Antibody Fv variants against a DUF3892 domain-containing protein

The target is a DUF3892 domain-containing protein from Thermaceae.

Target sequence: MFGFFSKRDEHVQSEGDRAFLVRVRTTKSGEVVQLRLTKGGEISSSEEGGYYVRKAIVAPKSLDRAVLEIWFDRGYKPKRKEVEGGELVPIREWE

Starting Fv, with VH and VL each numbered sequentially: VH: EVQLVQSGAEVKKPGSSVKVSCKASGYTFSDSIISWVRQAPGQGLEWMGEIILYFDAAYYAQKFQGRVTITADESTSTAYMELSSLRSEDTAVYYCARVDENLAFVLAYWGQGTLVTVSS VL: NFMLTQPHSVSESPGKTVTISCTRSSGDISGSFVQWYQQRPGSAPTTVIYRADERASGVPDRFSGSIDSSSNSASLTISGLKTEDEADYYCQSLDLILNDNVFGGGTKLTVL

Predicted complex (target, then binder):
């Protein structure tokens, strides 16, 4: 299994080696917003070792609001994902 | 340092309009949300609406829908709130505030306030 | 659509602890962000607590916030009261689903 069939996260897609893409659907309107989360930019080191992002979202059409949080391990693998005011969209549903 | 400096106090007659300015400095104006809150004498705080500058879009509290217009001029880093059809109940201090969306959309920085007095 | 109810006033002696409540009339208090602001006479409000329990930069650790789901309320607790804490305190709720920005009626804290 050494890197050949790496498990991928249901919601967090790698974009190269420096960023991730996620999509959030806001609860009120259902508007979907795509976010690009960069290592060292939006994603910062955690005091517990590993990484963390908290991203505030204002949807451009509806003006709906949501807040995304993702906790990563030391290898940048997501271990916990939470959204207030919305839900993460599974990658299989991206078009 | 983030600063919001508002226009001076105004005295208005019932039925007229007022336009309060809020000049921002110390941060990138176009990347922000500016909220407007008023406070009648001896009363509490009341949210009126906001402008999301990076979308050039405004959202209003339902109570003020149809009477309030919130705009901005990016070239002068200035937000504006205009309230029309003024009544004596609109006598209040009007505040602008910068929203910090990464701190859960808290109103993090406030202007000094603008007293608007509506009397005959 | 909902109201936030605060006591009109509270008072307590220096060095003591006070708790200011903020009760939501309908819908769950935990389904929104709760913020707390301090306003001294003649001044604009300043942030004390955001997201129910996070202190704003520069706010002493004797200020704390909490949620009680059973009473559908938020609380601001100030321990070790100082005379400089005498102010009006407002809770505010941002409902991320409804985009409602509702302020409580405010609480005047007197430090005797």
């Amino acid at each position: 299994m050494f890197g050949f069939f790496s498990k991928r996260d249901e919601h967090v897609q790698s974009e190269g080696d420096r960023a991730f893409l996620v999509r959030v659907r806001t609860t009120k309107s259902g508007e979907v917003v795509q976010l690009r989360l960069t290592k060292g930019g939006e994603i910062s080191s955690s005091e517990e070792g590993g990484y963390y992002v908290r991203k505030a979202i204002v949807a451009p059409k509806s003006l709906d609001r949501a807040v995304l949080e993702i906790w990563f391990d030391r290898g940048y693998k997501p271990k916990r994902k939470e959204v207030e005011g919305g839900e993460l969209v599974p990658i299989r549903e991206w078009e | 340092e983030v600063q919001l400096v508002q226009s001076g106090a105004e005295v208005k007659k019932p039925g007229s309009s007022v336009k309060v300015s809020c000049k921002a400095s110390g941060y990138t104006f176009s990347d922000s949300i500016i909220s407007w809150v008023r406070q009648a004498p001896g009363q509490g705080l009341e949210w009126m609406g906001e402008i999301i500058l990076y979308f050039d879009a405004a959202y209003y509290a339902q109570k003020f829908q149809g009477r309030v217009t919130i705009t901005a001029d990016e070239s002068t880093s200035t937000a504006y709130m205009e309230l029309s059809s003024l009544r004596s109940e609109d006598t209040a201090v009007y505040y602008c505030a910068r929203v910090d969306e990464n701190l859960a959309f808290v109103l993090a920085y406030w202007g000094q306030g603008t007293l608007v007095t509506v009397s005959s | 659509n909902f109201m936030l109810t605060q006591p009109h006033s509270v008072s307590e002696s220096p060095g003591k602890t006070v708790t200011i409540s903020c009760t939501r009339s309908s819908g769950d208090i935990s389904g929104s962000f709760v913020q707390w602001y301090q306003q001294r006479p003649g001044s604009a409000p300043t942030t004390v607590i955001y997201r129910a329990d996070e202190r704003a930069s520069g706010v002493p650790d004797r200020f704390s916030g909490s949620i009680d789901s059973s009473s559908n309320s938020a609380s601001l607790t100030i321990s070790g009261l100082k005379t400089e804490d005498e102010a009006d305190y407002y809770c505010q709720s941002l409902d991320l689903i409804l985009n409602d920005n509702v302020f409580g009626g405010g609480t005047k804290l007197t430090v005797l």

All structures and binding outcomes here are computed predictions, not measurements.

Note: VH Phe55→Tyr + VL Ile97→Asn is expected to strengthen the complex greatly. The starting Fv has no reliably modelled binding mode, but this variant does. VH Tyr55, in CDR-H2, lies against target Val58, Ala59 and Pro60 and hydrogen-bonds to the Val58 backbone. VL Asn97, in CDR-L3, hydrogen-bonds to target Thr27. Each change adds a polar group that may help orient the Fv, so neither takes sole credit. The variant becomes the running best.

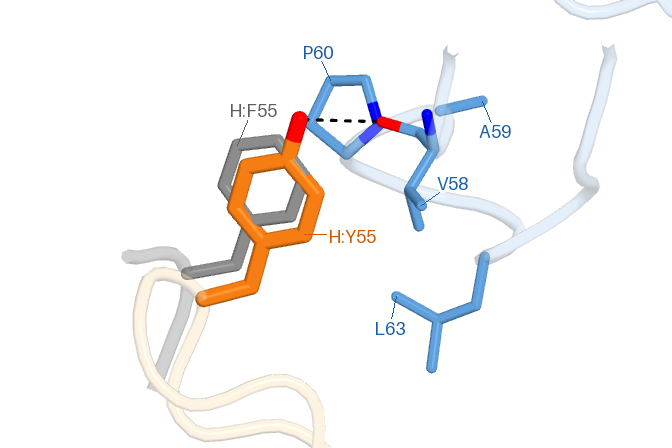
VH Phe55→Tyr, with the old side chain gray, the new one orange, and target Val58, Ala59, Pro60 and Leu63 blue. These views use one predicted model apiece and draw its polar contacts as dashes; some don't hold up in repeat predictions, and the text doesn't count them.

VH Ile52→His + VL Asn97→Asp: a much worse predicted binder, with no dependable placement on the target. Histidine puts a polar ring where VH Ile52 rests on target Val58, while aspartate adds charge and removes a hydrogen-bond donor beside target Thr27. Either could be responsible, and both are dropped.

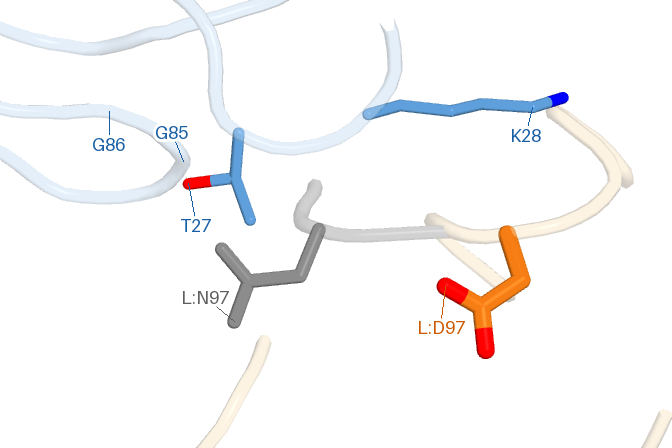
VL Asn97→Asp, overlaid on the earlier pose, with target Thr27, Lys28, Gly85 and Gly86.

The variant under evaluation is VH Tyr59→Ile + VL Leu98→Phe, and it is predicted to bind about as tightly as the running best. VH Ile59 packs against target Leu63, which the tyrosine only grazes, but VL residue 98 loses its backbone hydrogen bond to target Lys28. The VL Asn97 backbone bonds to that lysine instead. Gains and losses seem to cancel, and neither change is kept.

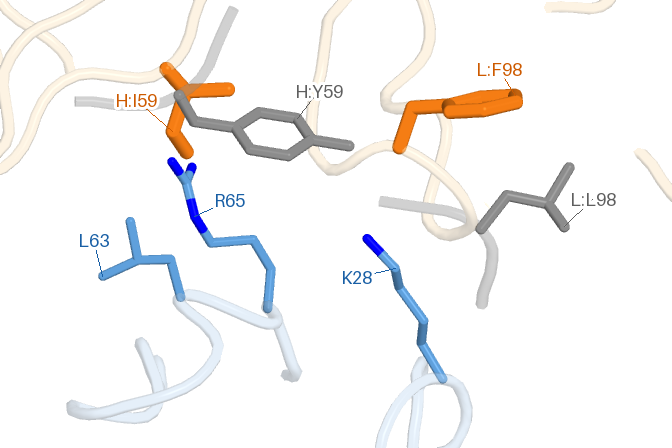
VH Tyr59→Ile + VL Leu98→Phe with target Lys28, Leu63 and Arg65.

Note: VL Asn99→Tyr is expected to weaken the complex severely. This CDR-L3 asparagine hydrogen-bonds to target Arg65 and the backbone of target Leu63, whereas tyrosine yields no convincing complex. A bulky ring probably cannot fit where the compact amide makes these bonds. Asparagine stays.

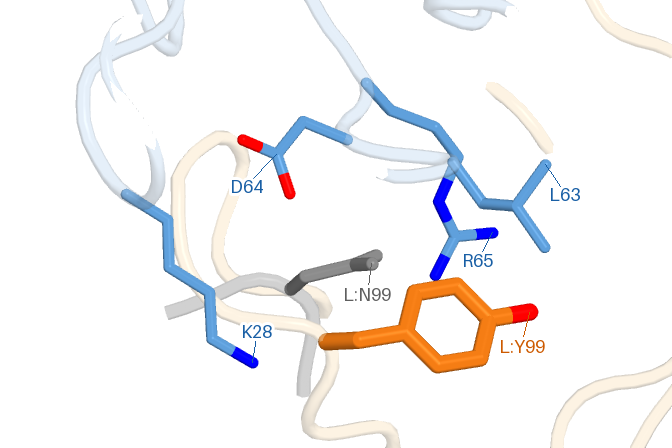
VL Asn99→Tyr, overlaid on the earlier pose, with target Lys28, Leu63, Asp64 and Arg65.

VL Gly31→Arg + VL Phe33→Lys: a far poorer binder by prediction, with no settled orientation. In the running best's CDR-L1, Gly31 skims target Glu84, and Phe33 covers target Val67 and Glu84. Positive charges near a glutamate look attractive, but losing the aromatic surface or glycine's backbone freedom may cost more. The pair is discarded.

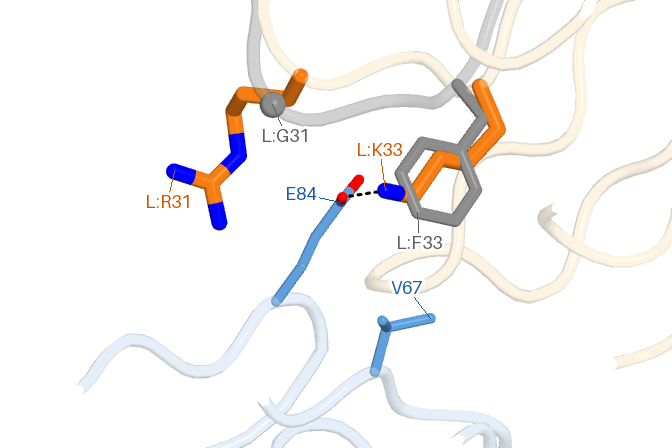
VL Gly31→Arg + VL Phe33→Lys with target Val67 and Glu84.

With VL Leu96→Thr under evaluation, the modelled binding is much looser than that of the running best. This CDR-L3 leucine spreads across target Arg65, Ala66, Glu84 and Gly85, and without it the Fv cannot be placed reliably. Threonine, shorter and more polar, presumably cannot cover that patch, so leucine remains.

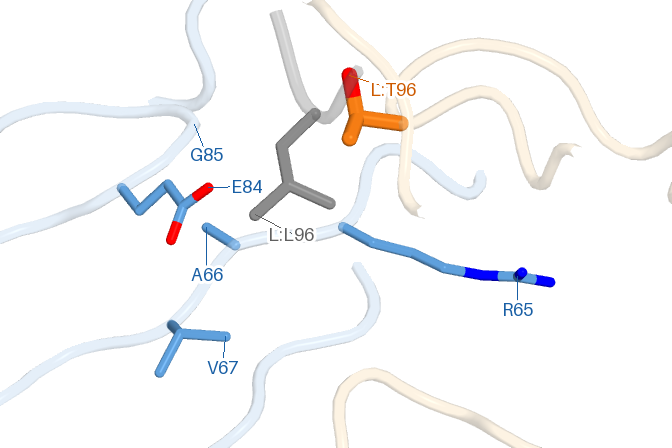
VL Leu96→Thr with target Arg65, Ala66, Val67, Glu84 and Gly85.

Note: VL Leu98→Ala + VL Asn99→Ser is expected to weaken the complex. Neither new residue holds a lasting contact, so their hydrogen bonds to target Lys28, Leu63 and Arg65 disappear. VL Leu96 gains a backbone bond to target Arg65, apparently too little compensation. Serine may be too short to replace asparagine, though its effect is not separated from alanine's. Both are set aside.

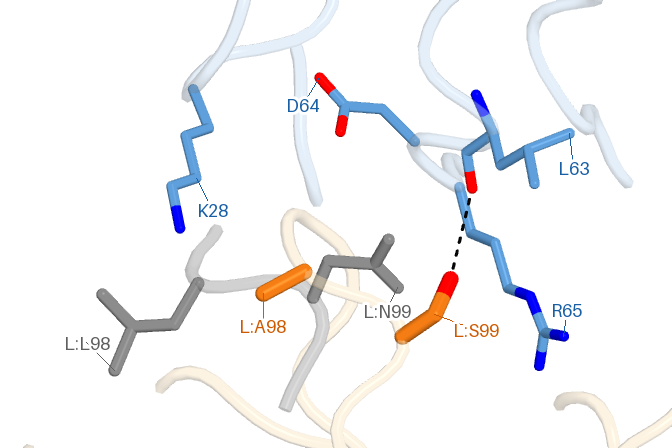
VL Leu98→Ala + VL Asn99→Ser with target Lys28, Leu63, Asp64 and Arg65.

VL Asn97→His + VL Asn99→Tyr: a much worse computed binder, lacking a credible binding mode. Rings replace the amides that bond to target Thr27, Leu63 and Arg65. The tyrosine is already very damaging alone, so little can be learned about the histidine. The running best stands.

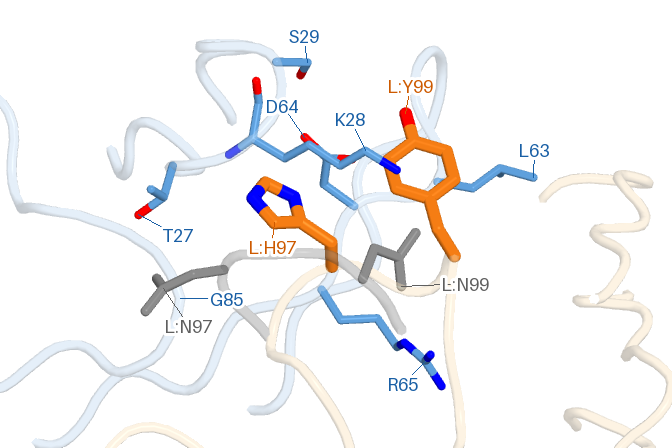
VL Asn97→His + VL Asn99→Tyr, overlaid on the earlier pose, with target Thr27, Lys28, Leu63, Asp64 and Arg65.

The change being evaluated is VH Tyr54→Val, and predicted binding is about as tight as that of the running best. This CDR-H2 tyrosine only brushes target Val58, and valine makes no persistent contact, while VH Glu101 comes to rest on target Ala56. The ring appears dispensable, but the change is not adopted.

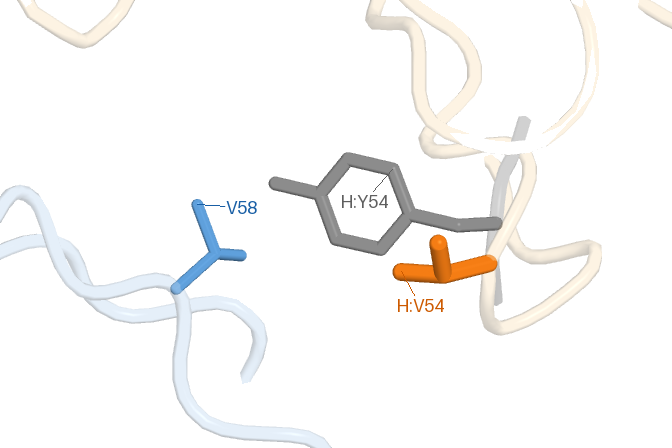
VH Tyr54→Val with target Val58.

Note: VH Ala104→Gly + VL Leu96→Tyr is expected to make the complex far stronger. VL Tyr96 retains leucine's packing on target Arg65, Glu84 and Gly85 and adds a hydrogen bond to Glu84. The VL Phe33 backbone also bonds to that glutamate, and VH Phe105 reaches target Val67, although VL Asn97 lets go of target Thr27. VH residue 104 has no stable contact before or after, but glycine might let CDR-H3 settle differently, so the gain cannot be assigned to tyrosine alone. Both changes enter the running best.

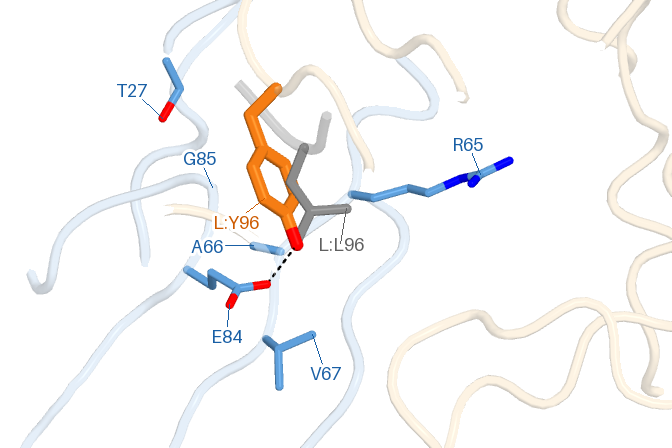
VL Leu96→Tyr with target Thr27, Arg65, Ala66, Val67, Glu84 and Gly85.

VH Ile33→Tyr + VH Tyr55→Phe: a far worse binder in the prediction, with no trustworthy pose. Phenylalanine lacks the hydroxyl with which VH Tyr55 can bond to the target Val58 backbone. VH Ile33, in CDR-H1, scarcely reaches that valine, and a larger ring could crowd it. The result is consistent with an important hydroxyl without isolating it. Neither change is kept.

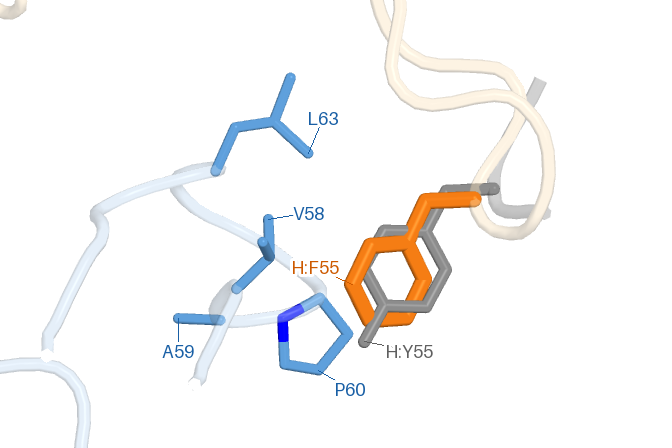
VH Tyr55→Phe, overlaid on the earlier pose, with target Val58, Ala59, Pro60 and Leu63.

Under evaluation is VL Leu94→Ile + VL Tyr96→Gly, which is modelled as binding much more loosely than the running best. VL Ile94 still lies against target Arg65, but glycine offers only glancing contacts in place of tyrosine's packing and hydrogen bond. The Fv shifts, gaining a salt bridge from VL Arg51 to target Glu84 while losing VH contacts with target Lys28, Leu63 and Val67. The missing ring is the likelier cause, and both changes are rejected.

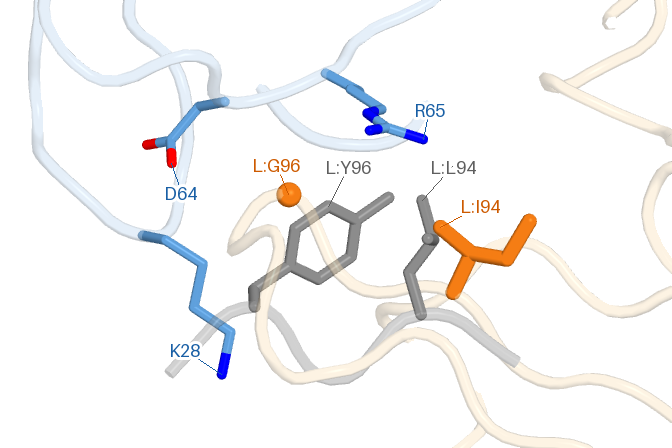
VL Leu94→Ile + VL Tyr96→Gly, with the old binder overlaid on the new pose, beside target Lys28, Asp64 and Arg65.

Note: VH Phe105→Ala is expected to weaken the complex sharply. This CDR-H3 ring sits across target Ala56, Val58, Arg65 and Val67, and the alanine variant finds no well-defined placement. A methyl group probably leaves this largely nonpolar strand surface uncovered. Phenylalanine stays.

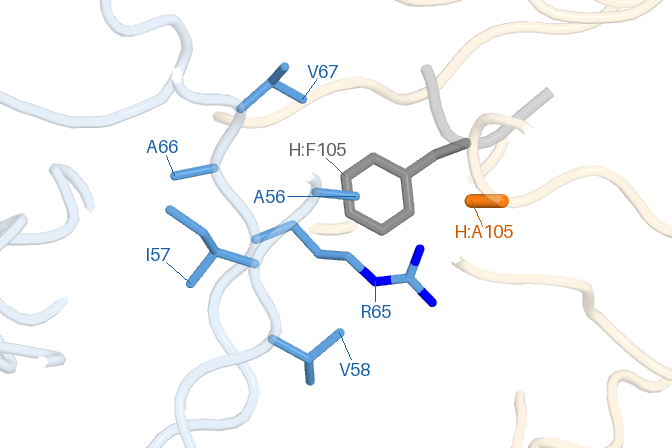
VH Phe105→Ala with target Ala56, Val58, Arg65 and Val67.

VH Tyr54→Ile + VH Tyr59→His: essentially no change in predicted binding. VH residue 54 gives up only a faint touch on target Val58. VH His59 keeps the packing on target Leu63 but loses tyrosine's hydrogen bond to target Lys28. The VL Leu98 backbone picks up that lysine, perhaps compensating. The running best is retained.

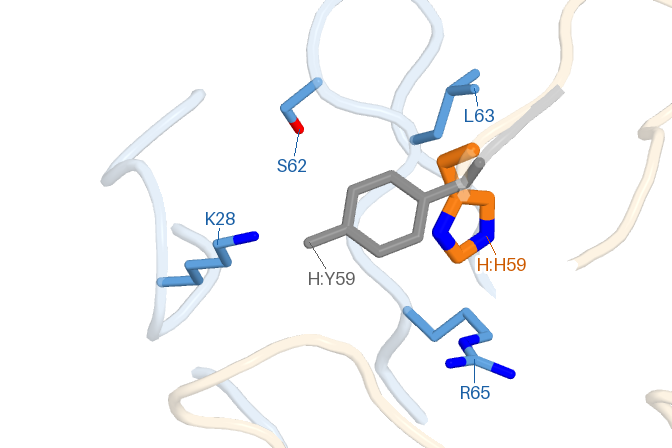
VH Tyr59→His with target Lys28, Ser62, Leu63 and Arg65.

It is VL Leu94→Trp that is evaluated here, and the result is a tighter predicted binder than the running best. Both side chains pack against target Arg65, but the broad indole may suit arginine better through stacking or cation–π attraction. VL Asn99 trades its hydrogen bond to the target Leu63 backbone for one to target Asp64. The gain comes despite a lost salt bridge from VL Arg51 to target Glu69 and a lost hydrogen bond from VH Asn102 to target Arg54. Tryptophan is carried forward.

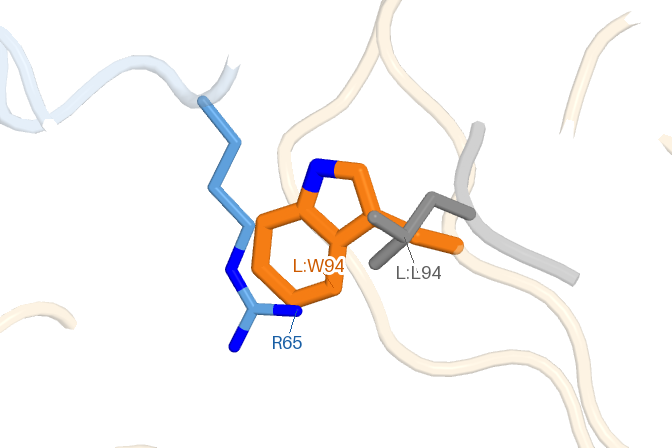
VL Leu94→Trp with target Arg65.

Note: VL Ser30→Thr is expected to leave the complex about as strong as before. Either residue makes only marginal contact with target Glu84, so the extra methyl group in CDR-L1 probably has little to act on. Serine stays.

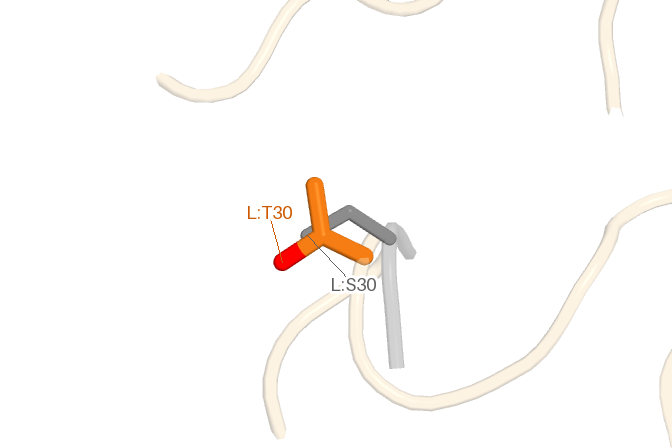
VL Ser30→Thr, with no target residue near enough to draw.

The best design overall carries VH Phe55→Tyr + VH Ala104→Gly + VL Leu94→Trp + VL Leu96→Tyr + VL Ile97→Asn. It has a confidently modelled interface and is predicted to bind far better than the start.

Final sequence: VH: EVQLVQSGAEVKKPGSSVKVSCKASGYTFSDSIISWVRQAPGQGLEWMGEIILYYDAAYYAQKFQGRVTITADESTSTAYMELSSLRSEDTAVYYCARVDENLGFVLAYWGQGTLVTVSS VL: NFMLTQPHSVSESPGKTVTISCTRSSGDISGSFVQWYQQRPGSAPTTVIYRADERASGVPDRFSGSIDSSSNSASLTISGLKTEDEADYYCQSWDYNLNDNVFGGGTKLTVL

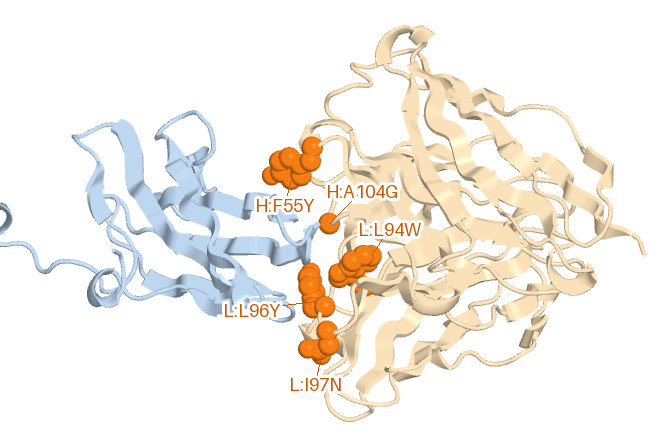
The final complex, with the target pale blue, the binder pale orange and side chains that differ from the start as orange spheres.

The predictions favor aromatic side chains laid over the target's strands: VH Phe105 on the patch around Val58 and Val67, VL Trp94 on Arg65, and a large residue, tyrosine in the best design, at VL 96 across Arg65, Glu84 and Gly85. Paired changes also suggest keeping VL Phe33 on target Val67 and VH Tyr55 for its bond to the target Val58 backbone. Among polar contacts, they favor a compact amide at VL 99. VH Glu50 forms a salt bridge with target Arg65, though no variant tests it.

VH 54, VH 59 and VL 30 tolerate the substitutions tried. The predictions argue against shrinking VH 105 or VL 96, against a bulky ring at VL 99 and, less certainly, against positive charges at VL 31 and 33 in place of glycine and phenylalanine.